Client: The target is an ester cyclase from Halobacteriales, or possibly one domain of it, and the binder is a 94-residue minibinder.

The target sequence is MEDVDENKEVVNRLINEFVNEGNEAVADELLAADYVRYDPDAPSGTQDADEFKAMIRTFGEAFPDAEVKIEEMIGEGDLVVFRGTETGTHEGEFVGHEPTGETFEITGLAMHRVRDGQITETWANWDMLGMMQQLGIVPTPDELTELSD

The starting binder is GPRPGESREEWKAREHEISQRGLPLLLFIEWEFNEDPMFPELMKLAHEIIIALVFDRERAERLKKRFEEVVEKTKAPEETKRGLLETLDRLMAV

Computed backbone of the complex, before any changes:
């Protein structure tokens, strides 16, 4: 029988201690050896634990104050899902762009499978296109129309 | 502007799709190639391809060939190079 409250705590720690604070030892503790993250914005749609850690490290260099806030979290069986917001300030080079000092605020959802106190799978969807548009890195559709004129 | 025979709605949908498929390419380079000596040129070419796909497909195809040449000069594993080129191919298919 899965303990939903314990599973929620695992996810809380992953987000607050690893994702937000960059503590990779926590990721090593909480991610299973065979961990897979499914993310449509990932290079091949998936990342293993090492790739996920590298992404968080690189992202933190561009956005040192980046923070995921868990807005709501629910669990059932071995699954935990949260709805969140992520904010940050463009303080380092990102996707070939010098820091602008612009801020972003996006929303997303992540579902985690937790077994024996470790996360084995994550399905994540974050508004990365919206983030890049807010930062001025990718034009909005309206801006593209204006450029074509 | 729109391609011959393309409605304004079709053109705006294609522009949106270009942005949607361009994002994974930019992020792939950012996450997997940020330490590679070819990173600046890969990122520059990716942005130029995205813009060219909106306005000038022939230019986008020339830039694609240059991008492929630069990928071969990277230090990345062959599987990573293949993944990046597959991502580019999905973008070019718009």
């Amino acid at each position: 029988m899965e303990d939903v409250d314990e599973n929620k705590e695992v996810v809380n720690r992953l987000i607050n201690e690893f994702v937000n604070e960059g503590n990779e030892a926590v990721a090593d503790e909480l991610l299973a050896a065979d961990y897979v993250r499914y993310d449509p914005d990932a290079p091949s749609g998936t990342q293993d634990a090492d790739e996920f850690k590298a992404m968080i490290r690189t992202f933190g260099e561009a956005f040192p104050d980046a923070e995921v806030k868990i807005e709501e979290m629910i669990g059932e069986g071995d699954l935990v899902v949260f709805r969140g917001t992520e904010t940050g300030t463009h303080e380092g080079e990102f996707v070939g762009h010098e820091p602008t000092g612009e801020t972003f605020e996006i929303t997303g959802l992540a579902m985690h499978r937790v077994r024996d106190g470790q996360i084995t799978e994550t399905w994540a969807n974050w508004d990365m296109l919206g983030m890049m548009q807010q930062l001025g890195i990718v034009p909005t559709p309206d801006e593209l129309t204006e450029l074509s004129d | 502007g729109p391609r011959p025979g393309e409605s304004r709605e079709e053109w705006k949908a294609r522009e949106h799709e270009i942005s949607q498929r361009g994002l994974p390419l930019l992020l792939f380079i950012e996450w997997e190639f940020n330490e590679d000596p070819m990173f600046p040129e890969l990122m520059k070419l990716a942005h130029e391809i995205i813009i060219a796909l909106v306005f000038d497909r022939e230019r986008a195809e020339r830039l694609k060939k240059r991008f492929e040449e630069v990928v071969e000069k990277t230090k990345a594993p062959e599987e990573t190079k293949r993944g990046l080129l597959e991502t580019l191919d999905r973008l070019m298919a718009v």

What is the site like?

Consultant: It is largely hydrophobic. The binder's first helix lies across target residues L129, M132 and L144 and reaches P43, M55 and F94, while its second helix meets the target loop around V95. All the structures and binding outcomes here are computed predictions, not measurements.

Client: Does Q20->V make the binder less effective at binding the target?

Consultant: No, it is predicted to be about equally effective. Glutamine and valine at this first-helix position both rest against target L129. Small shifts elsewhere seem to cancel, with binder L23, for example, trading target M128 for V138. The starting design remains the parent sequence, meaning the best so far, from which each mutant is made.

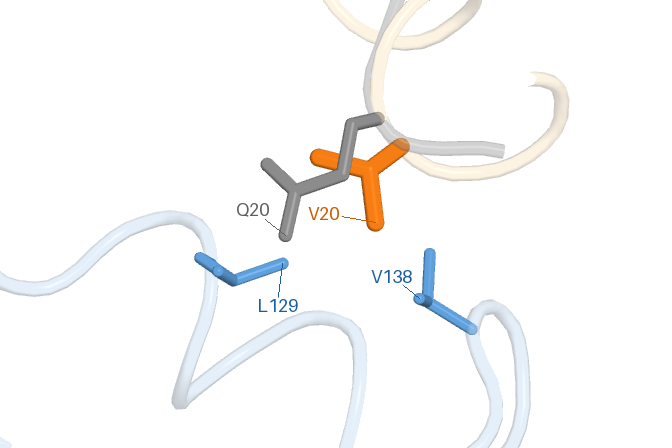
Q20->V is shown with the old binder laid onto the new pose, the old side chain gray, the new one orange, and target L129 and V138 blue. These views use one predicted model apiece and draw its polar contacts as dashes; the text follows the consensus of the predictions, so the two can differ.

Client: Characterise the binding outcome of L23->M.

Consultant: Predicted binding is essentially unchanged, and the parent sequence stays. Methionine touches target M128, L129 and M132 from the first helix just as leucine does, so the two hydrophobic side chains appear to do the same job.

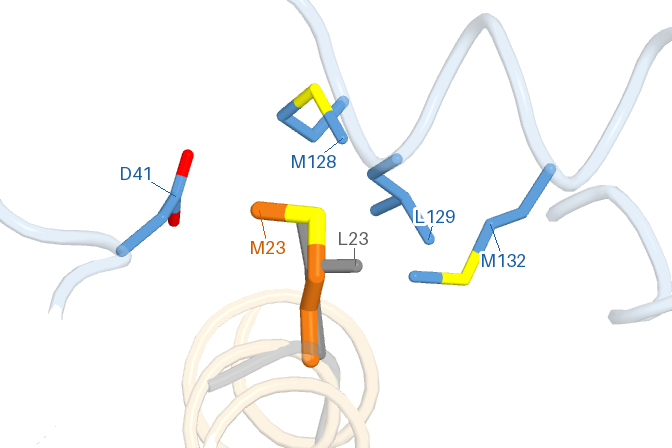
L23->M is shown with target D41, M128, L129 and M132.

Client: Is it true, as my colleague thinks, that the E15->I mutant binds more poorly than the parent sequence?

Consultant: No, it is predicted to bind more strongly. Glutamate, on the first helix, touches only target L144, whereas isoleucine also reaches P141. A branched hydrocarbon probably suits those nonpolar neighbours better than a carboxylate does. Elsewhere, binder K12 picks up target T145 and binder F55 leaves target L147. This mutant becomes the parent sequence.

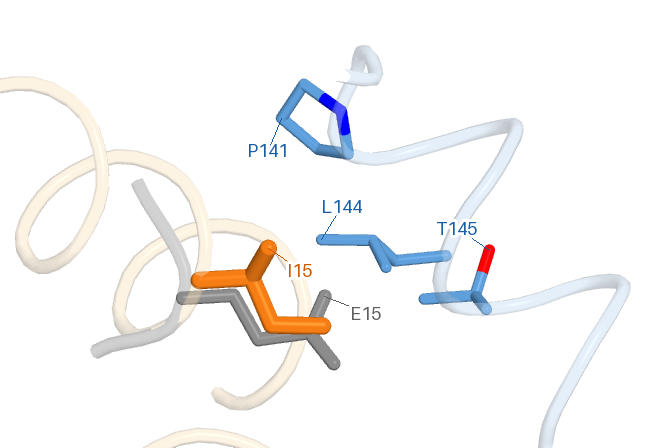
E15->I is shown with target P141, L144 and T145.

Client: How does F55->I alter the way the binder recognises the target?

Consultant: Modelled recognition is about the same. Phenylalanine on the second helix leans on target L144, while isoleucine finds no lasting partner. The salt bridge from binder K12 to target D142 also goes, but new contacts, including binder W11 with target D149, may compensate. The swap is not kept.

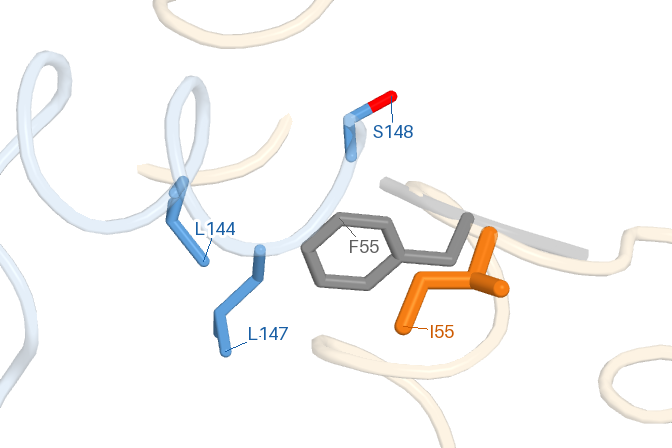
F55->I is shown with target L144, L147 and S148.

Client: Does E30->K strengthen binding?

Consultant: No, predicted binding gets far weaker. This first-helix glutamate lies against target F94 and V95 and hydrogen-bonds to the V95 backbone. With target E93 nearby, a positive charge might look attractive, yet the mutant cannot be placed reliably on the target. A likely reason is that lysine cannot accept a hydrogen bond as a carboxylate can. The binder keeps E30.

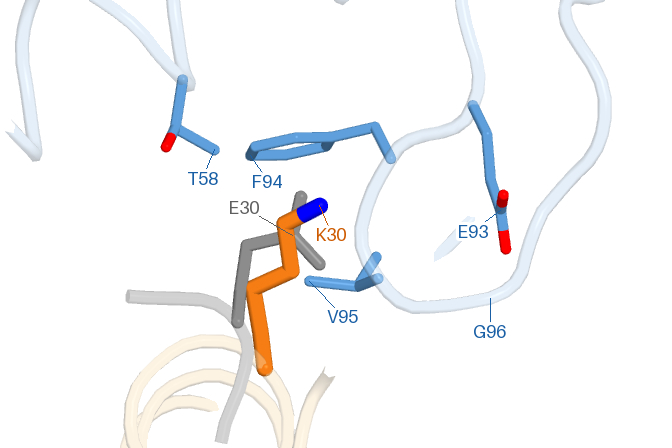
E30->K is shown with target T58, E93, F94, V95 and G96.

Client: Is the R8->H/F28->E mutant a stronger binder than the parent sequence?

Consultant: No, it is predicted to be weaker, so neither swap carries forward. Both are on the first helix. Binder position 8 only grazes target T145 before and after. Position 28 still meets target P43, though glutamate is probably a poorer partner for proline than an aromatic ring is. Binder K12 also loses its salt bridge to target D142. This mutant alone cannot show which swap is responsible.

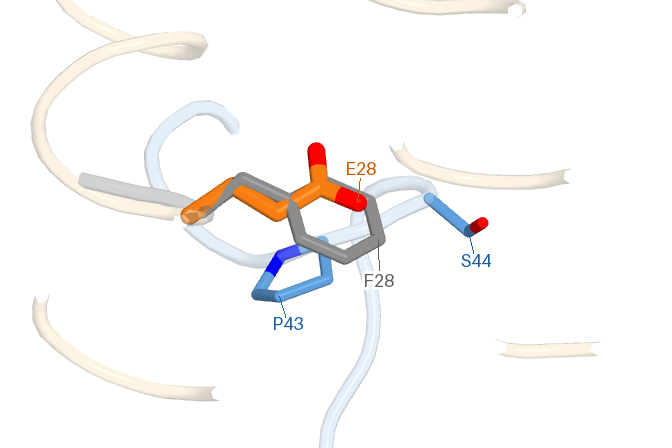
F28->E is shown with target P43 and S44.

Client: Does M43->Y render the binder less effective?

Consultant: Yes, far less effective in the prediction. Methionine on the second helix sits against target V95. The mutant has no dependable bound arrangement, so I can only infer that a bulky, rigid ring fails to fit where flexible methionine does. The parent sequence stands.

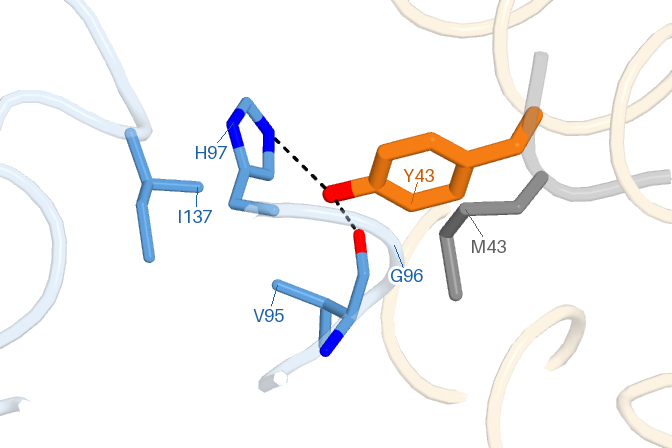
M43->Y is shown with target V95, G96, H97 and I137.

Client: What is the binding outcome of H47->F?

Consultant: Computed binding is about unchanged. Histidine on the second helix hydrogen-bonds to the backbone of target V95. Phenylalanine gives that up and nestles against target V95, H97 and I137, apparently an even trade of a polar bond for packing. The binder retains H47.

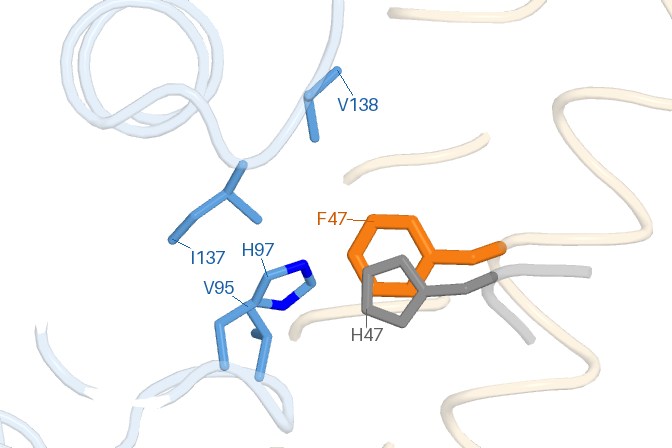
H47->F is shown with target V95, H97, I137 and V138.

Client: My colleague expects V54->R to bind more poorly than the parent sequence. What is your opinion?

Consultant: Predicted binding is comparable. Valine on the second helix hardly reaches target L144, whereas arginine lies against it, presumably using the hydrocarbon part of its side chain. That contact brings no clear benefit, and valine stays.

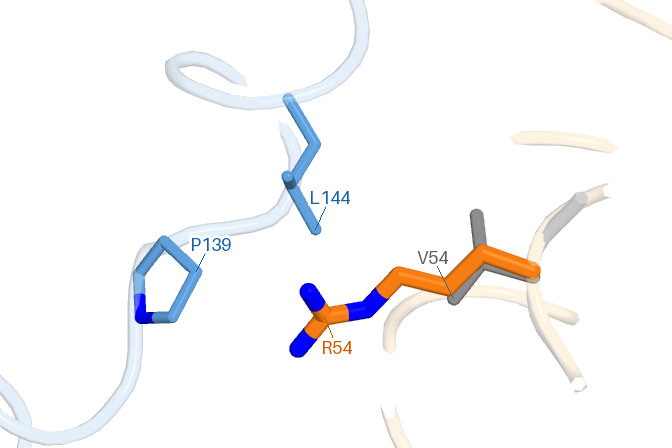
V54->R is shown with target P139 and L144.

Client: How does G83->N affect recognition of the target?

Consultant: Recognition is predicted to worsen. This position on the binder's fourth helix only brushes target S44 with either residue. Binder K12 loses its contacts with target D142 and T145, but F55->I loses those too without a penalty, so the contacts do not clearly explain the result. Glycine is retained.

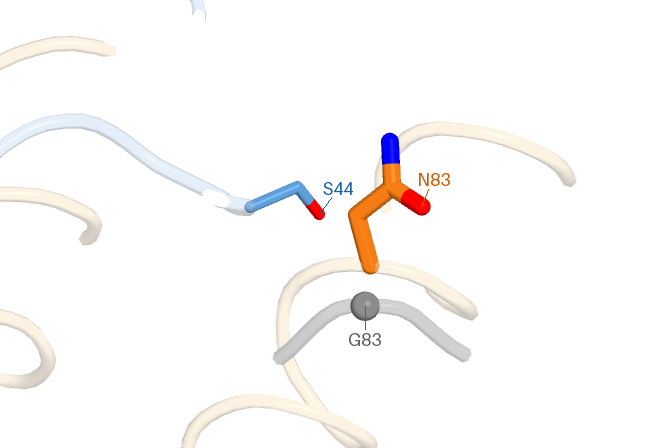
G83->N is shown with target S44.

Client: Does V54->L strengthen the binder's hold on the target?

Consultant: No, modelled binding gets weaker. Leucine extends from the second helix to rest on target L144, which valine scarcely touches. Arginine reaches the same residue at no cost, so that contact does not account for the decline. The parent sequence is unchanged.

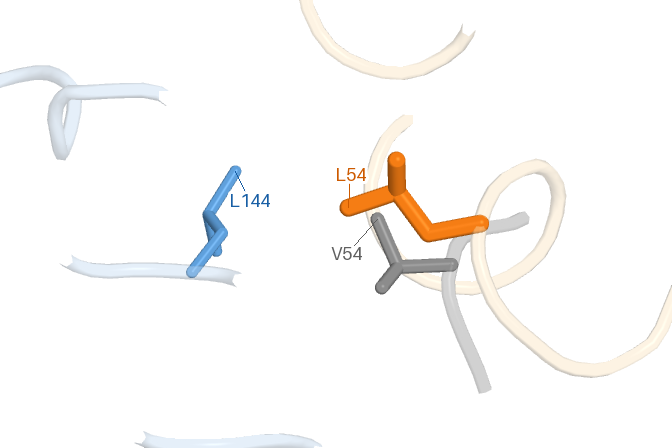
V54->L is shown with target L144.

Client: Is S19->L/F39->Y a stronger binder than the parent sequence?

Consultant: Yes, it is predicted to be far stronger. On the first helix, serine touches only target L129, while leucine spans L129, P141 and L144, plausibly filling out a hydrophobic patch. On the second helix, phenylalanine just skims target E93, while tyrosine, with its added hydroxyl, hydrogen-bonds to the backbone of target G96. Binder L27 also gains target M132. The swaps come together, so neither can take the credit alone, and both enter the parent sequence.

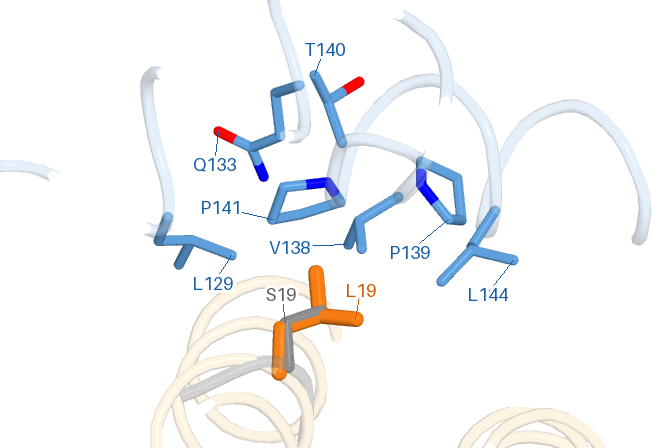
S19->L is shown with target L129, Q133, V138, P139, T140, P141 and L144.

Client: Does W31->F leave the binder less effective?

Consultant: No, it is expected to be about equally effective. Tryptophan on the first helix covers target P43, M55, T58, F59 and F94, and phenylalanine keeps only M55 and T58. A smaller aromatic ring seems sufficient, but it offers no advantage, so tryptophan stays.

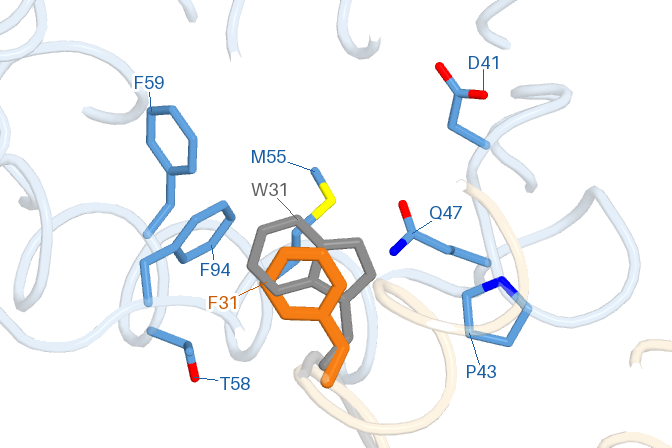
W31->F is shown with target D41, P43, Q47, M55, T58, F59 and F94.

Client: Characterise the outcome of R8->H on its own.

Consultant: Predicted binding is much the same, and the swap is not kept. In the current parent sequence, this first-helix arginine hydrogen-bonds to target T145 and forms a salt bridge with target D149, whereas histidine simply rests on T145. Those polar links may add little because water competes for them. This points to F28->E as the likelier liability in R8->H/F28->E, although that mutant has a different parent sequence.

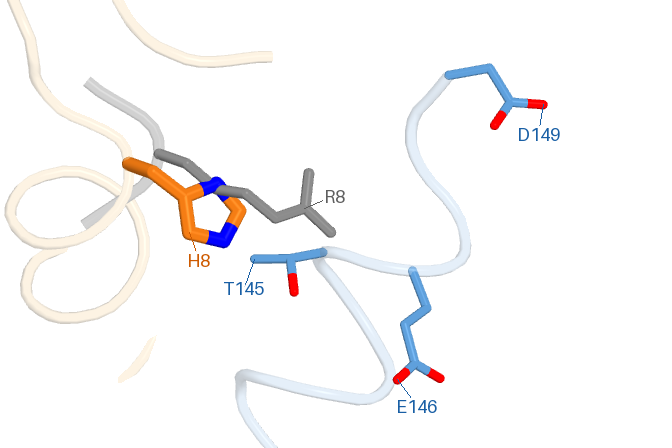
R8->H is shown with target T145, E146 and D149.

Client: Does L23->V bind more poorly than the parent sequence, as my colleague suspects?

Consultant: No, it is predicted to bind more strongly, and it becomes the parent sequence. Valine on the first helix keeps target L129 and M132 but gives up M128. Meanwhile binder L26 gains target M132, binder L27 gains target F94, and binder I51 gains target P139. The shorter side chain may let the surrounding surfaces settle closer, which would fit the lack of benefit from the longer methionine in the starting design.

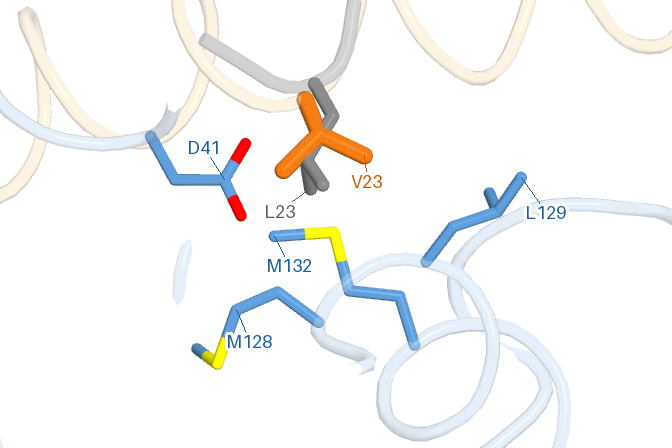
L23->V is shown with target D41, M128, L129 and M132.

Client: Which design comes out best overall?

Consultant: The one carrying E15->I/S19->L/L23->V/F39->Y. It is predicted to bind far better than the starting binder, and its interface is modelled with confidence.

Its sequence is GPRPGESREEWKARIHEILQRGVPLLLFIEWEFNEDPMYPELMKLAHEIIIALVFDRERAERLKKRFEEVVEKTKAPEETKRGLLETLDRLMAV

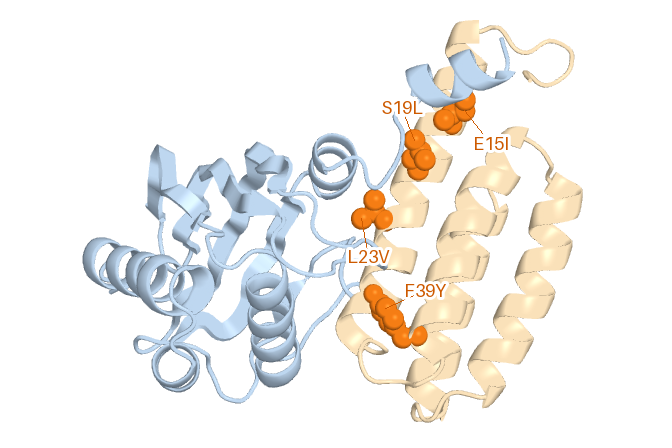
The whole final complex is shown with the target pale blue, the binder pale orange, and the side chains that differ from the start as orange spheres.

Client: So what does this target want from a binder?

Consultant: The predictions favor hydrophobic side chains of well-matched size along the first helix, facing target L129, M132, P141 and L144. That means isoleucine at binder position 15, compact valine at 23, and leucine at 19, the last supported only together with tyrosine at 39.

At the target loop from F94 to G96, they favor backbone hydrogen bonds from binder E30 and Y39, with flexible M43 alongside. Aromatic residues appear to suit binder position 28, against target P43, and binder position 31, against target M55, where either tryptophan or phenylalanine serves. Binder positions 8, 20, 47 and 55 tolerate the swaps examined.

Above all, the predictions argue against lysine at binder position 30 and tyrosine at 43. They also disfavor asparagine at 83, leucine at 54 and probably glutamate at 28. An added contact does not by itself improve predicted binding, so judge each side chain by how the whole interface fits around it.